Engineer: The target is an SseB protein N-terminal domain-containing protein from the Terrabacteria group.

Target sequence: MSGTDLLDQLFTTSARTDADVVALVSGVVGRPIRRQCWVLFLDERAVPVPFLLPVSDLPLLPDEHVEDFATLVAEVCVDNAAAEVVLAWERPGETQLFPVDWEWIDACACAFAERAVRLRGQVVVNATGASMVELHDAEELGPMLR

Starting minibinder sequence: NNGPLPAYLRLPVVFVLNKNPESFSKEGRKKIRKILKQFRKVLEEAKKEGLSKEEFKKRFEKALKEAGLDVDVDPGEEIKKRFEELEKRN

The two are predicted to dock like this:
């Protein structure tokens, strides 16, 4: 199976589980070669919408432009009937997330939630491979907050 | 209304957002949304007419040019290169 055929299969298959999402991101990013954030869009059947928005040259720490980024994502979701969003953090040469990466991850989760953008998940792709970032869950923390 | 694309026309479109402030400004967002609108238009043509991958690319490039939009017109090649590199390692 050629790379083009595999890519076509990734964009026609529902990404229902966390493992499916990680596989989709791994197929899109491949071996990390530059620091980027990728925005992937899933429709109501969790099938990828056939476009990607790679974002490069982000500042080291999130700034006020995170709100504009989240607004763009919200607008694109409405325009293109996307039900969910996946963020992929491409990190060549790294084996762990640093505090500045967590700042971006948290800022995006907050800004997307403020705009009712359903964030399916965030994935890091680094030297060790692709893995889901464990980011939420205020609801799972509910019993602990009593 | 968003049925699946024909298998031979399902290609990811990659838009490079080179700089955070410029790409996310009101004007930058407008440009990106216009590009995606042209993409959807040409996708509908591809579904109706059965365009090849090459004909899809030519029409999309033409539509962007006529709309005065400055974009990388090689929308699937970066992803294709990355995927082929991954297959070599396996």

Analyst: The structures and binding effects are all computed, not measured, and may be mistaken.

Engineer: What does p.Glu87Arg do in the binder's third helix?

Analyst: Predicted affinity is about the same. The glutamate only grazes target Ser2 and Gly3, while the arginine rests against Gly3 and Leu6. That closer contact brings no evident benefit, so the starting design remains the current lead.

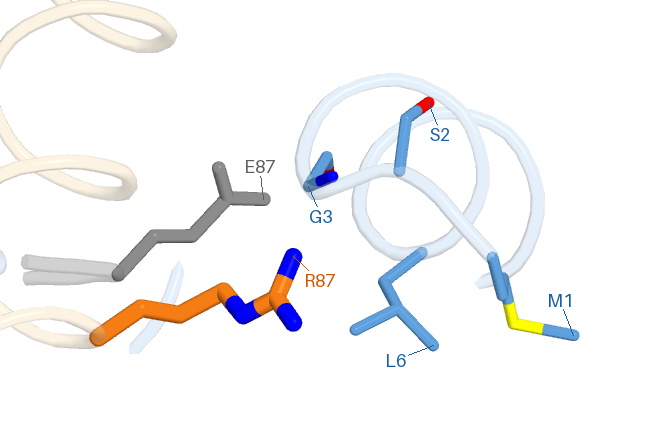
The p.Glu87Arg site, with the old side chain in gray, the new one in orange, and target Met1, Ser2, Gly3 and Leu6 in blue. Each close-up shows one of several predicted models, with close polar atoms joined by dashes; only those that persist from model to model count as bonds in the text.

Engineer: And p.Pro12Leu, in the binder's long N-terminal loop?

Analyst: Computed binding holds level, and the substitution is not kept. Proline lies against target Phe11 and Leu52, whereas leucine finds no lasting partner. A new backbone hydrogen bond between binder Lys19 and target Ser56 may offset the loss.

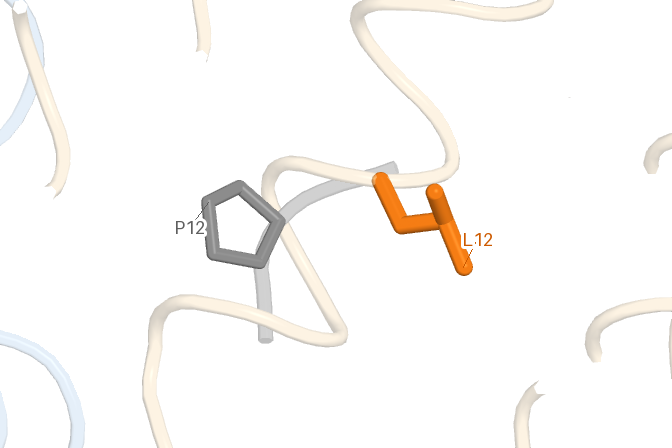
A view of p.Pro12Leu, with the old binder overlaid on the new pose and no target residue near enough to draw.

Engineer: What about p.Ile32Val in the binder's first helix?

Analyst: It is predicted to leave the complex about as stable. Both side chains touch target Leu72, so the extra carbon of isoleucine seems dispensable. The current lead stays.

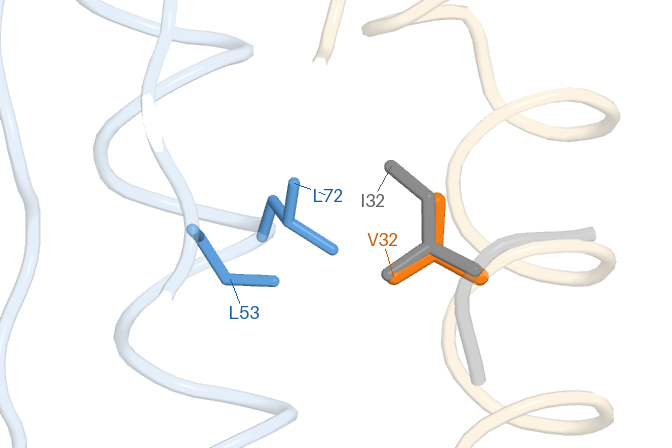
The p.Ile32Val site beside target Leu53 and Leu72.

Engineer: Further along that helix, how does p.Phe39Tyr fare?

Analyst: There is no real change in predicted affinity, so phenylalanine stays. Its ring meets target Pro50 and Phe51, while tyrosine, with its added hydroxyl, retains only Phe51.

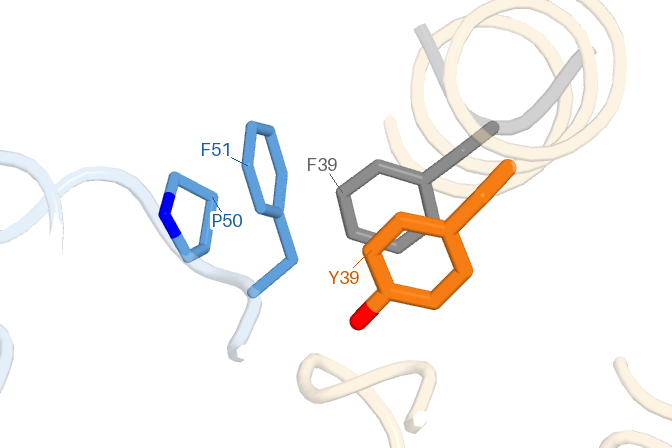
The p.Phe39Tyr site with target Pro50 and Phe51.

Engineer: What happens with p.Arg82Trp in the binder's third helix?

Analyst: Computed binding is essentially unchanged. Arginine forms a salt bridge with target Glu90, hydrogen bonds to the Val29 backbone and touches Ile33 and Trp38, but sits near the positive Arg34. Tryptophan keeps just the Trp38 contact. Relief from repulsion may balance the lost polar bonds, and the substitution is dropped.

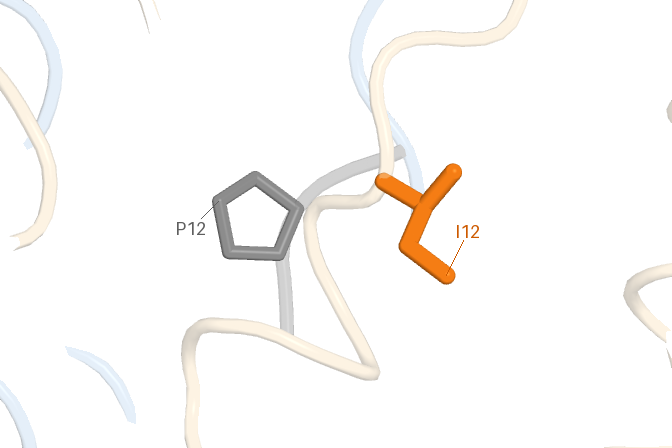
A view of p.Pro12Ile, with the old binder overlaid on the new pose and no target residue near enough to draw.

Engineer: Those two substitutions need separating, since p.Pro12Ile comes before p.Arg82Trp. What does p.Pro12Ile do by itself in the binder's loop?

Analyst: Predicted affinity stays level, and proline is retained. Like leucine, isoleucine gives up target Phe11 and Leu52. Neighboring binder Leu11 picks up Leu52, which suggests that the loop can adjust.

Engineer: And in the p.Arg82Trp round that follows it, does the rest of the helix respond?

Analyst: With computed binding still unchanged, binder Glu85 gains a salt bridge to target Arg34. Binder Arg89 reaches target Ile33 but also approaches the like charge of Arg34, so some repulsion may simply move along the helix.

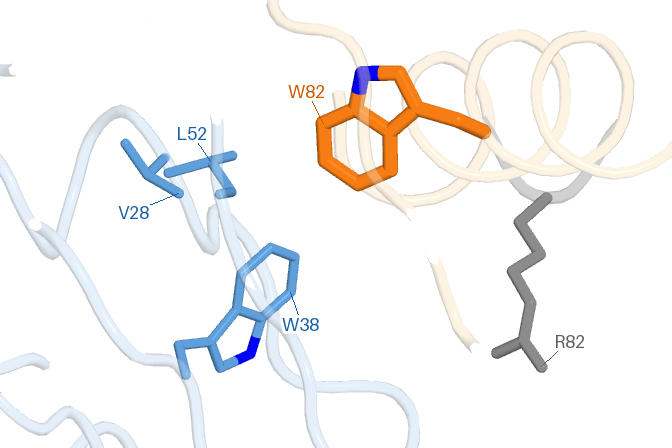
The p.Arg82Trp site with target Val28, Trp38 and Leu52, the old binder overlaid on the new pose.

Engineer: What comes of combining p.Lys19Ile/p.Phe39Met/p.Arg89Asp?

Analyst: The combination is predicted to stabilize the complex and becomes the current lead. In the binder's loop, Lys19 only skims target Ser56 and Asp57. The pose shifts, and Ile19 settles against target Leu53 and Val55 while forming backbone hydrogen bonds with Pro54 and Ser56. A branched hydrophobic residue generally suits such strand pairing.

Binder Met39 keeps target Phe51 but loses Pro50, and binder Asp89 turns a like-charge encounter with target Arg31 into a salt bridge. This round alone cannot assign the credit.

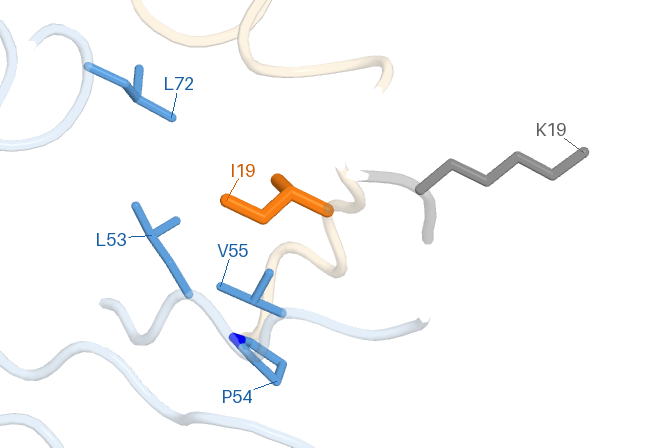
The p.Lys19Ile site with target Leu53, Pro54, Val55 and Leu72, the old binder overlaid on the new pose.

Engineer: What about p.Asn18Ala, next door in the binder's loop?

Analyst: Predicted affinity hardly moves, and the current lead stands. Either residue merely brushes target Pro54, so the asparagine amide appears to contribute little.

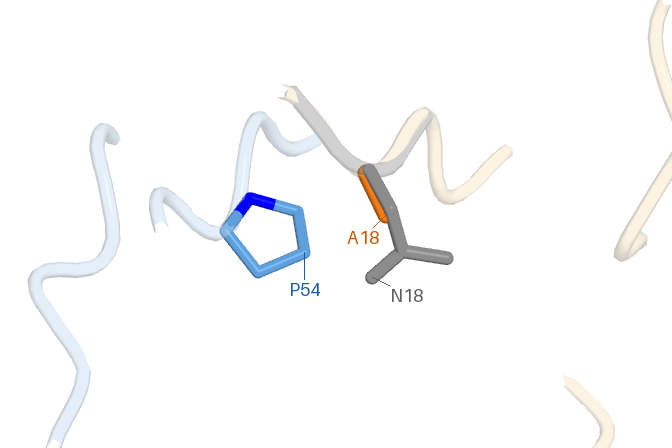
The p.Asn18Ala site near target Pro54.

Engineer: And p.Ile19Val?

Analyst: Computed binding is much the same. Valine loses target Leu53 but preserves the Val55 contact and the backbone bonds to Pro54 and Ser56. The pairing may matter more than side-chain reach. Isoleucine is carried forward.

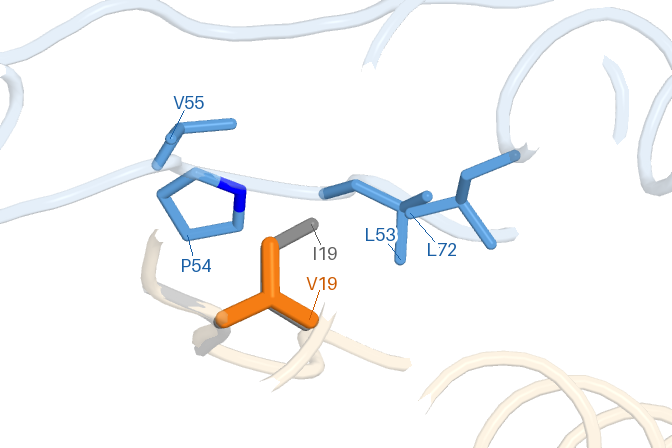
The p.Ile19Val site among target Leu53, Pro54, Val55 and Leu72.

Engineer: How does the binder respond to p.Val14Leu/p.Phe24Val/p.Arg33Glu?

Analyst: Predicted affinity is far lower, and none is kept. Binder Phe24, just before the first helix, nestles among target Val55, Leu58, His65, Asp68, Phe69 and Leu72. The smaller valine loses Val55, Leu58 and Leu72.

In that helix, binder Arg33 forms salt bridges with target Glu75 and Asp79, whereas glutamate puts a negative charge beside Asp79. In the loop, binder Leu14 retains target Phe11 but loses Leu7 and Leu52. Poorer packing and repulsion could both contribute.

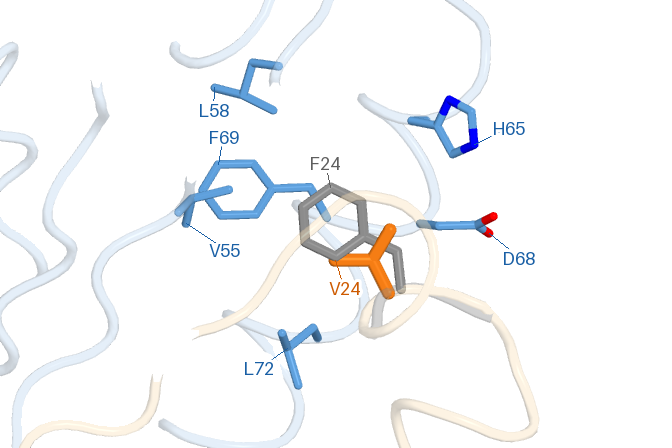
The p.Phe24Val site with target Val55, Leu58, His65, Asp68, Phe69 and Leu72.

Engineer: What does p.Arg29Phe do in the binder's first helix?

Analyst: It is predicted to destabilize the complex, so arginine stays. Phenylalanine still touches target Thr71 and Leu72 and adds Asp68, but cannot form the salt bridge to Glu75. A positive charge probably suits this acidic surface better. Binder Ile19 and Phe24 also lose some packing.

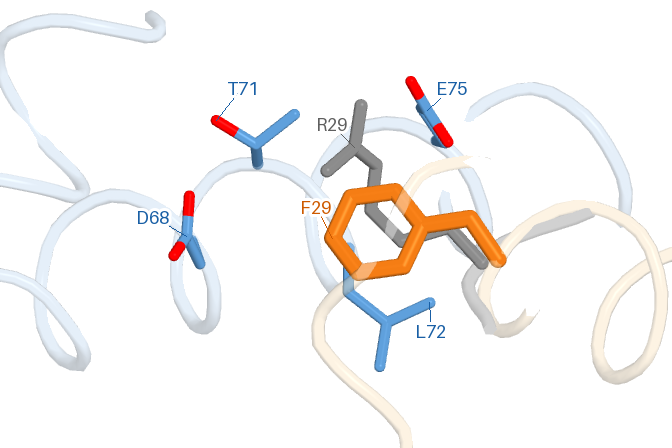
The p.Arg29Phe site facing target Asp68, Thr71, Leu72 and Glu75.

Engineer: And p.Arg10Asn/p.Leu17Phe/p.Phe24Val, all in the binder's loop?

Analyst: Computed binding goes down, leaving the current lead in place. Position 10 has no lasting target contact either way. Binder Phe17 keeps leucine's backbone bond to target Leu52 and its contact with Leu53, and adds Phe51. Binder Val24 reaches only target Asp68 and Phe69. Losing that ring is again a plausible cause, though it is not isolated.

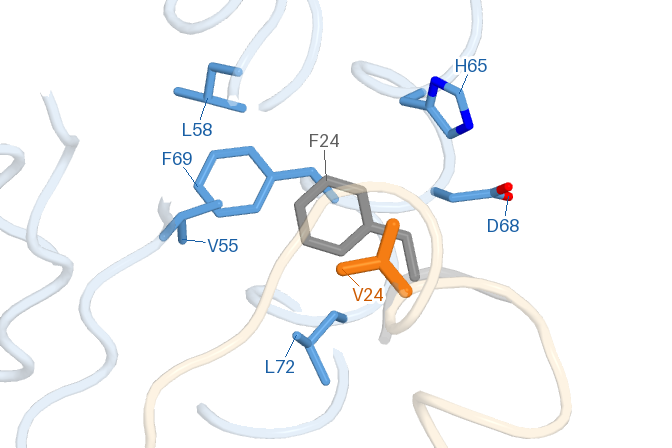
Target Val55, Leu58, His65, Asp68, Phe69 and Leu72 around p.Phe24Val.

Engineer: What about p.Lys80Leu in the binder's third helix?

Analyst: Predicted affinity is about equal, and lysine remains. Leucine extends the contact from target Gly3 to Thr4 and Leu7, but extra packing near the target's N-terminus again brings no apparent gain.

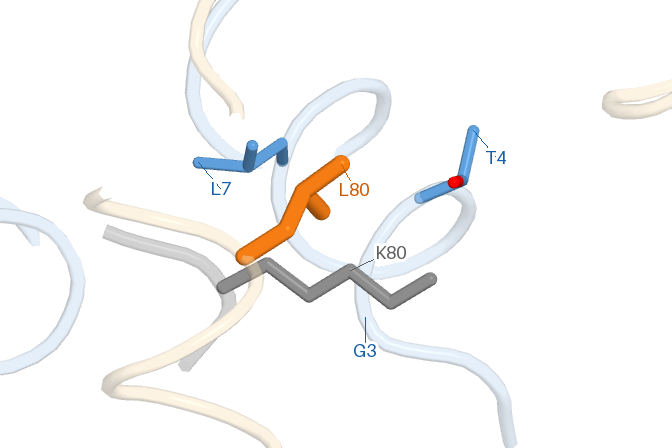
The p.Lys80Leu site with target Gly3, Thr4 and Leu7.

Engineer: What happens with p.Met39Phe, which restores the binder's starting residue?

Analyst: Computed binding goes up, and this becomes the current lead. Methionine touches only target Phe51, while the flat, rigid ring also covers Pro50, probably a better fit. Binder Phe15 gains contact with target Phe51 too. This suggests that the earlier combination gained despite its methionine.

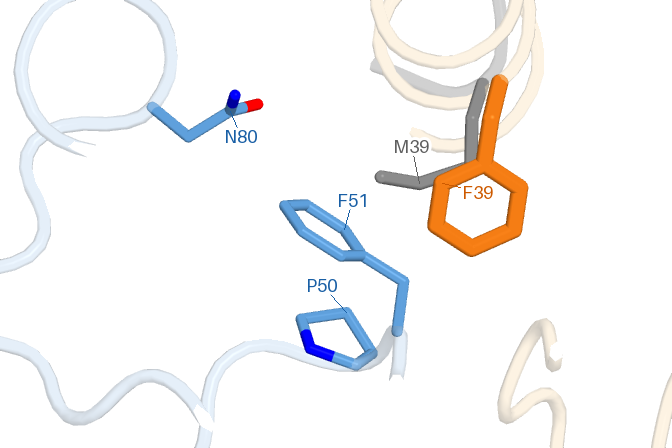
The p.Met39Phe site with target Pro50, Phe51 and Asn80.

Engineer: How does p.Phe24Arg/p.Leu36Ile/p.Phe83Glu compare?

Analyst: Predicted affinity is lower, and the set is discarded. The pose shifts, and binder Arg24 retains only target His65, consistent with a charge fitting poorly in a largely hydrophobic pocket. Binder Glu83, in the third helix, loses the phenylalanine's contacts with target Gly3 and Leu7. Binder Ile36, in the first, keeps target Phe51 and Val76 and adds Leu53. Their separate effects are unresolved.

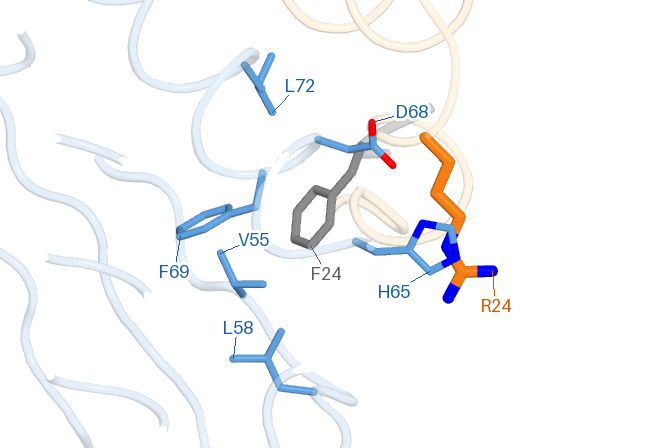
The p.Phe24Arg site with target Val55, Leu58, His65, Asp68, Phe69 and Leu72.

Engineer: And p.Pro12Leu/p.Asn18Ala/p.Asp89Lys?

Analyst: Computed binding stays about where it is, as does the current lead. Binder Leu12 makes firmer contact with target Asp8, while binder Ala18 eases away from target Pro54. Neither aspartate nor lysine at binder position 89 holds a steady contact here, which casts doubt on the importance of the earlier salt bridge.

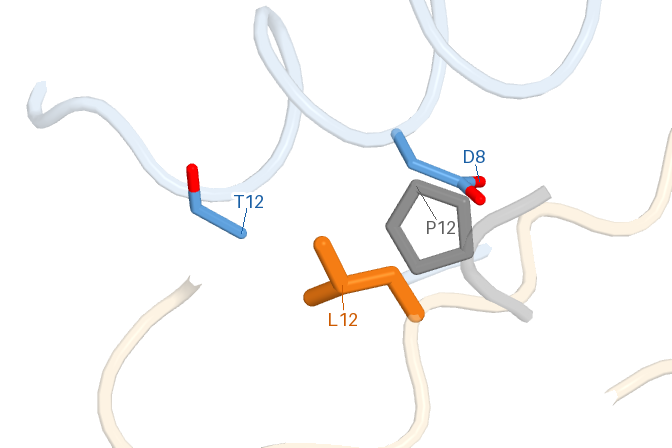
The p.Pro12Leu site with target Asp8 and Thr12, the old binder overlaid on the new pose.

Engineer: What does p.Leu17Ile/p.Phe24Asp/p.Arg29Leu do?

Analyst: It is predicted to destabilize the complex greatly and is not kept. The pose shifts, and binder Asp24 holds none of the ring's contacts, perhaps because burying a carboxylate near target Asp68 is costly. Binder Leu29 touches target Asp68 but loses Thr71, Leu72 and the Glu75 salt bridge. Binder Ile17 keeps its backbone bond to target Leu52 but loses Leu53. Any of these may contribute.

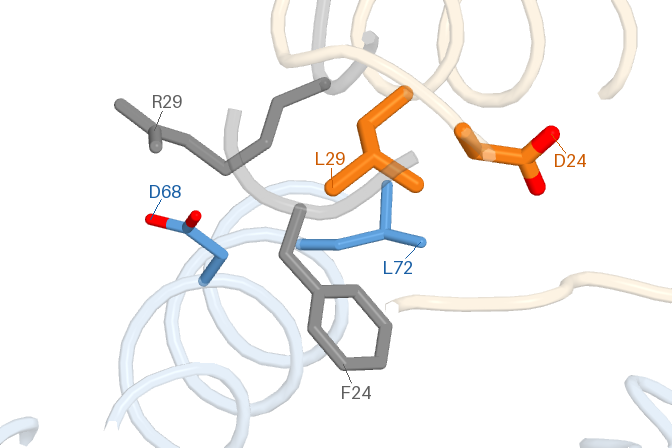
The p.Phe24Asp/p.Arg29Leu sites with target Asp68 and Leu72, the old binder overlaid on the new pose.

Engineer: What about p.Pro75Leu, in the loop before the binder's third helix?

Analyst: Predicted affinity is higher, making this the current lead. Neither residue has a steady target contact, so direct contacts do not explain it. Binder Ile79 gains target Leu7, while binder Asn18 loses target Pro54. Removing proline might let the helix settle differently, but that is conjecture.

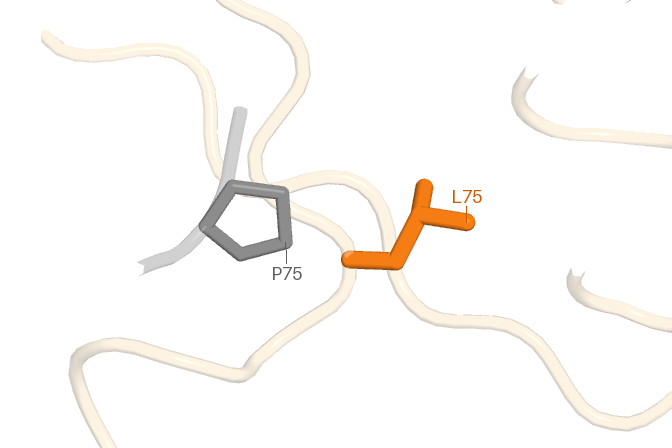
A view of p.Pro75Leu, with the old binder overlaid on the new pose and no target residue near enough to draw.

Engineer: Which design ranks best overall?

Analyst: The one carrying p.Lys19Ile/p.Pro75Leu/p.Arg89Asp, whose predicted affinity is far higher than the start's and whose interface is modelled with confidence.

Its sequence is: NNGPLPAYLRLPVVFVLNINPESFSKEGRKKIRKILKQFRKVLEEAKKEGLSKEEFKKRFEKALKEAGLDVDVDLGEEIKKRFEELEKDN

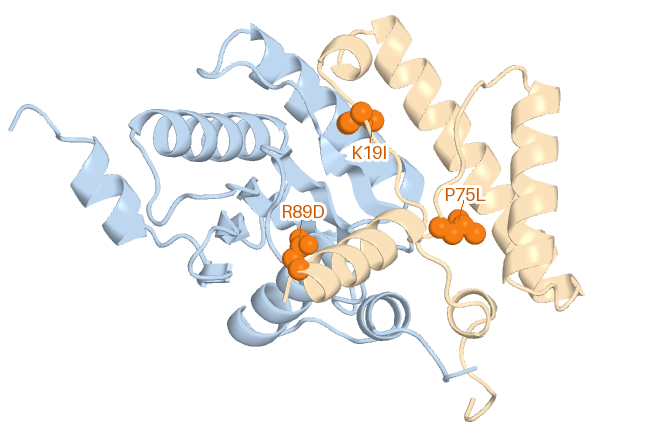
The whole final complex, with the target in pale blue, the binder in pale orange and side chains that differ from the start as orange spheres.

Engineer: So what does this target want from a binder?

Analyst: The predictions favor an extended segment that pairs with the target backbone from Pro50 to Ser56, through binder Phe15, Leu17 and Ile19. Isoleucine or valine serves at position 19. They also favor binder Phe24 in the pocket around target Val55, Phe69 and Leu72.

Along the binder's first helix, they favor Arg29 and Arg33 facing the acidic patch of target Glu75 and Asp79, aliphatic residues at positions 32 and 36, and an aromatic ring at 39 against target Phe51. Away from the interface, leucine is preferred to proline at binder position 75.

They argue against phenylalanine at binder position 29 and methionine at 39. Small or charged residues at 24 and an acid at 33 also look unfavorable, although that evidence comes only from combined substitutions.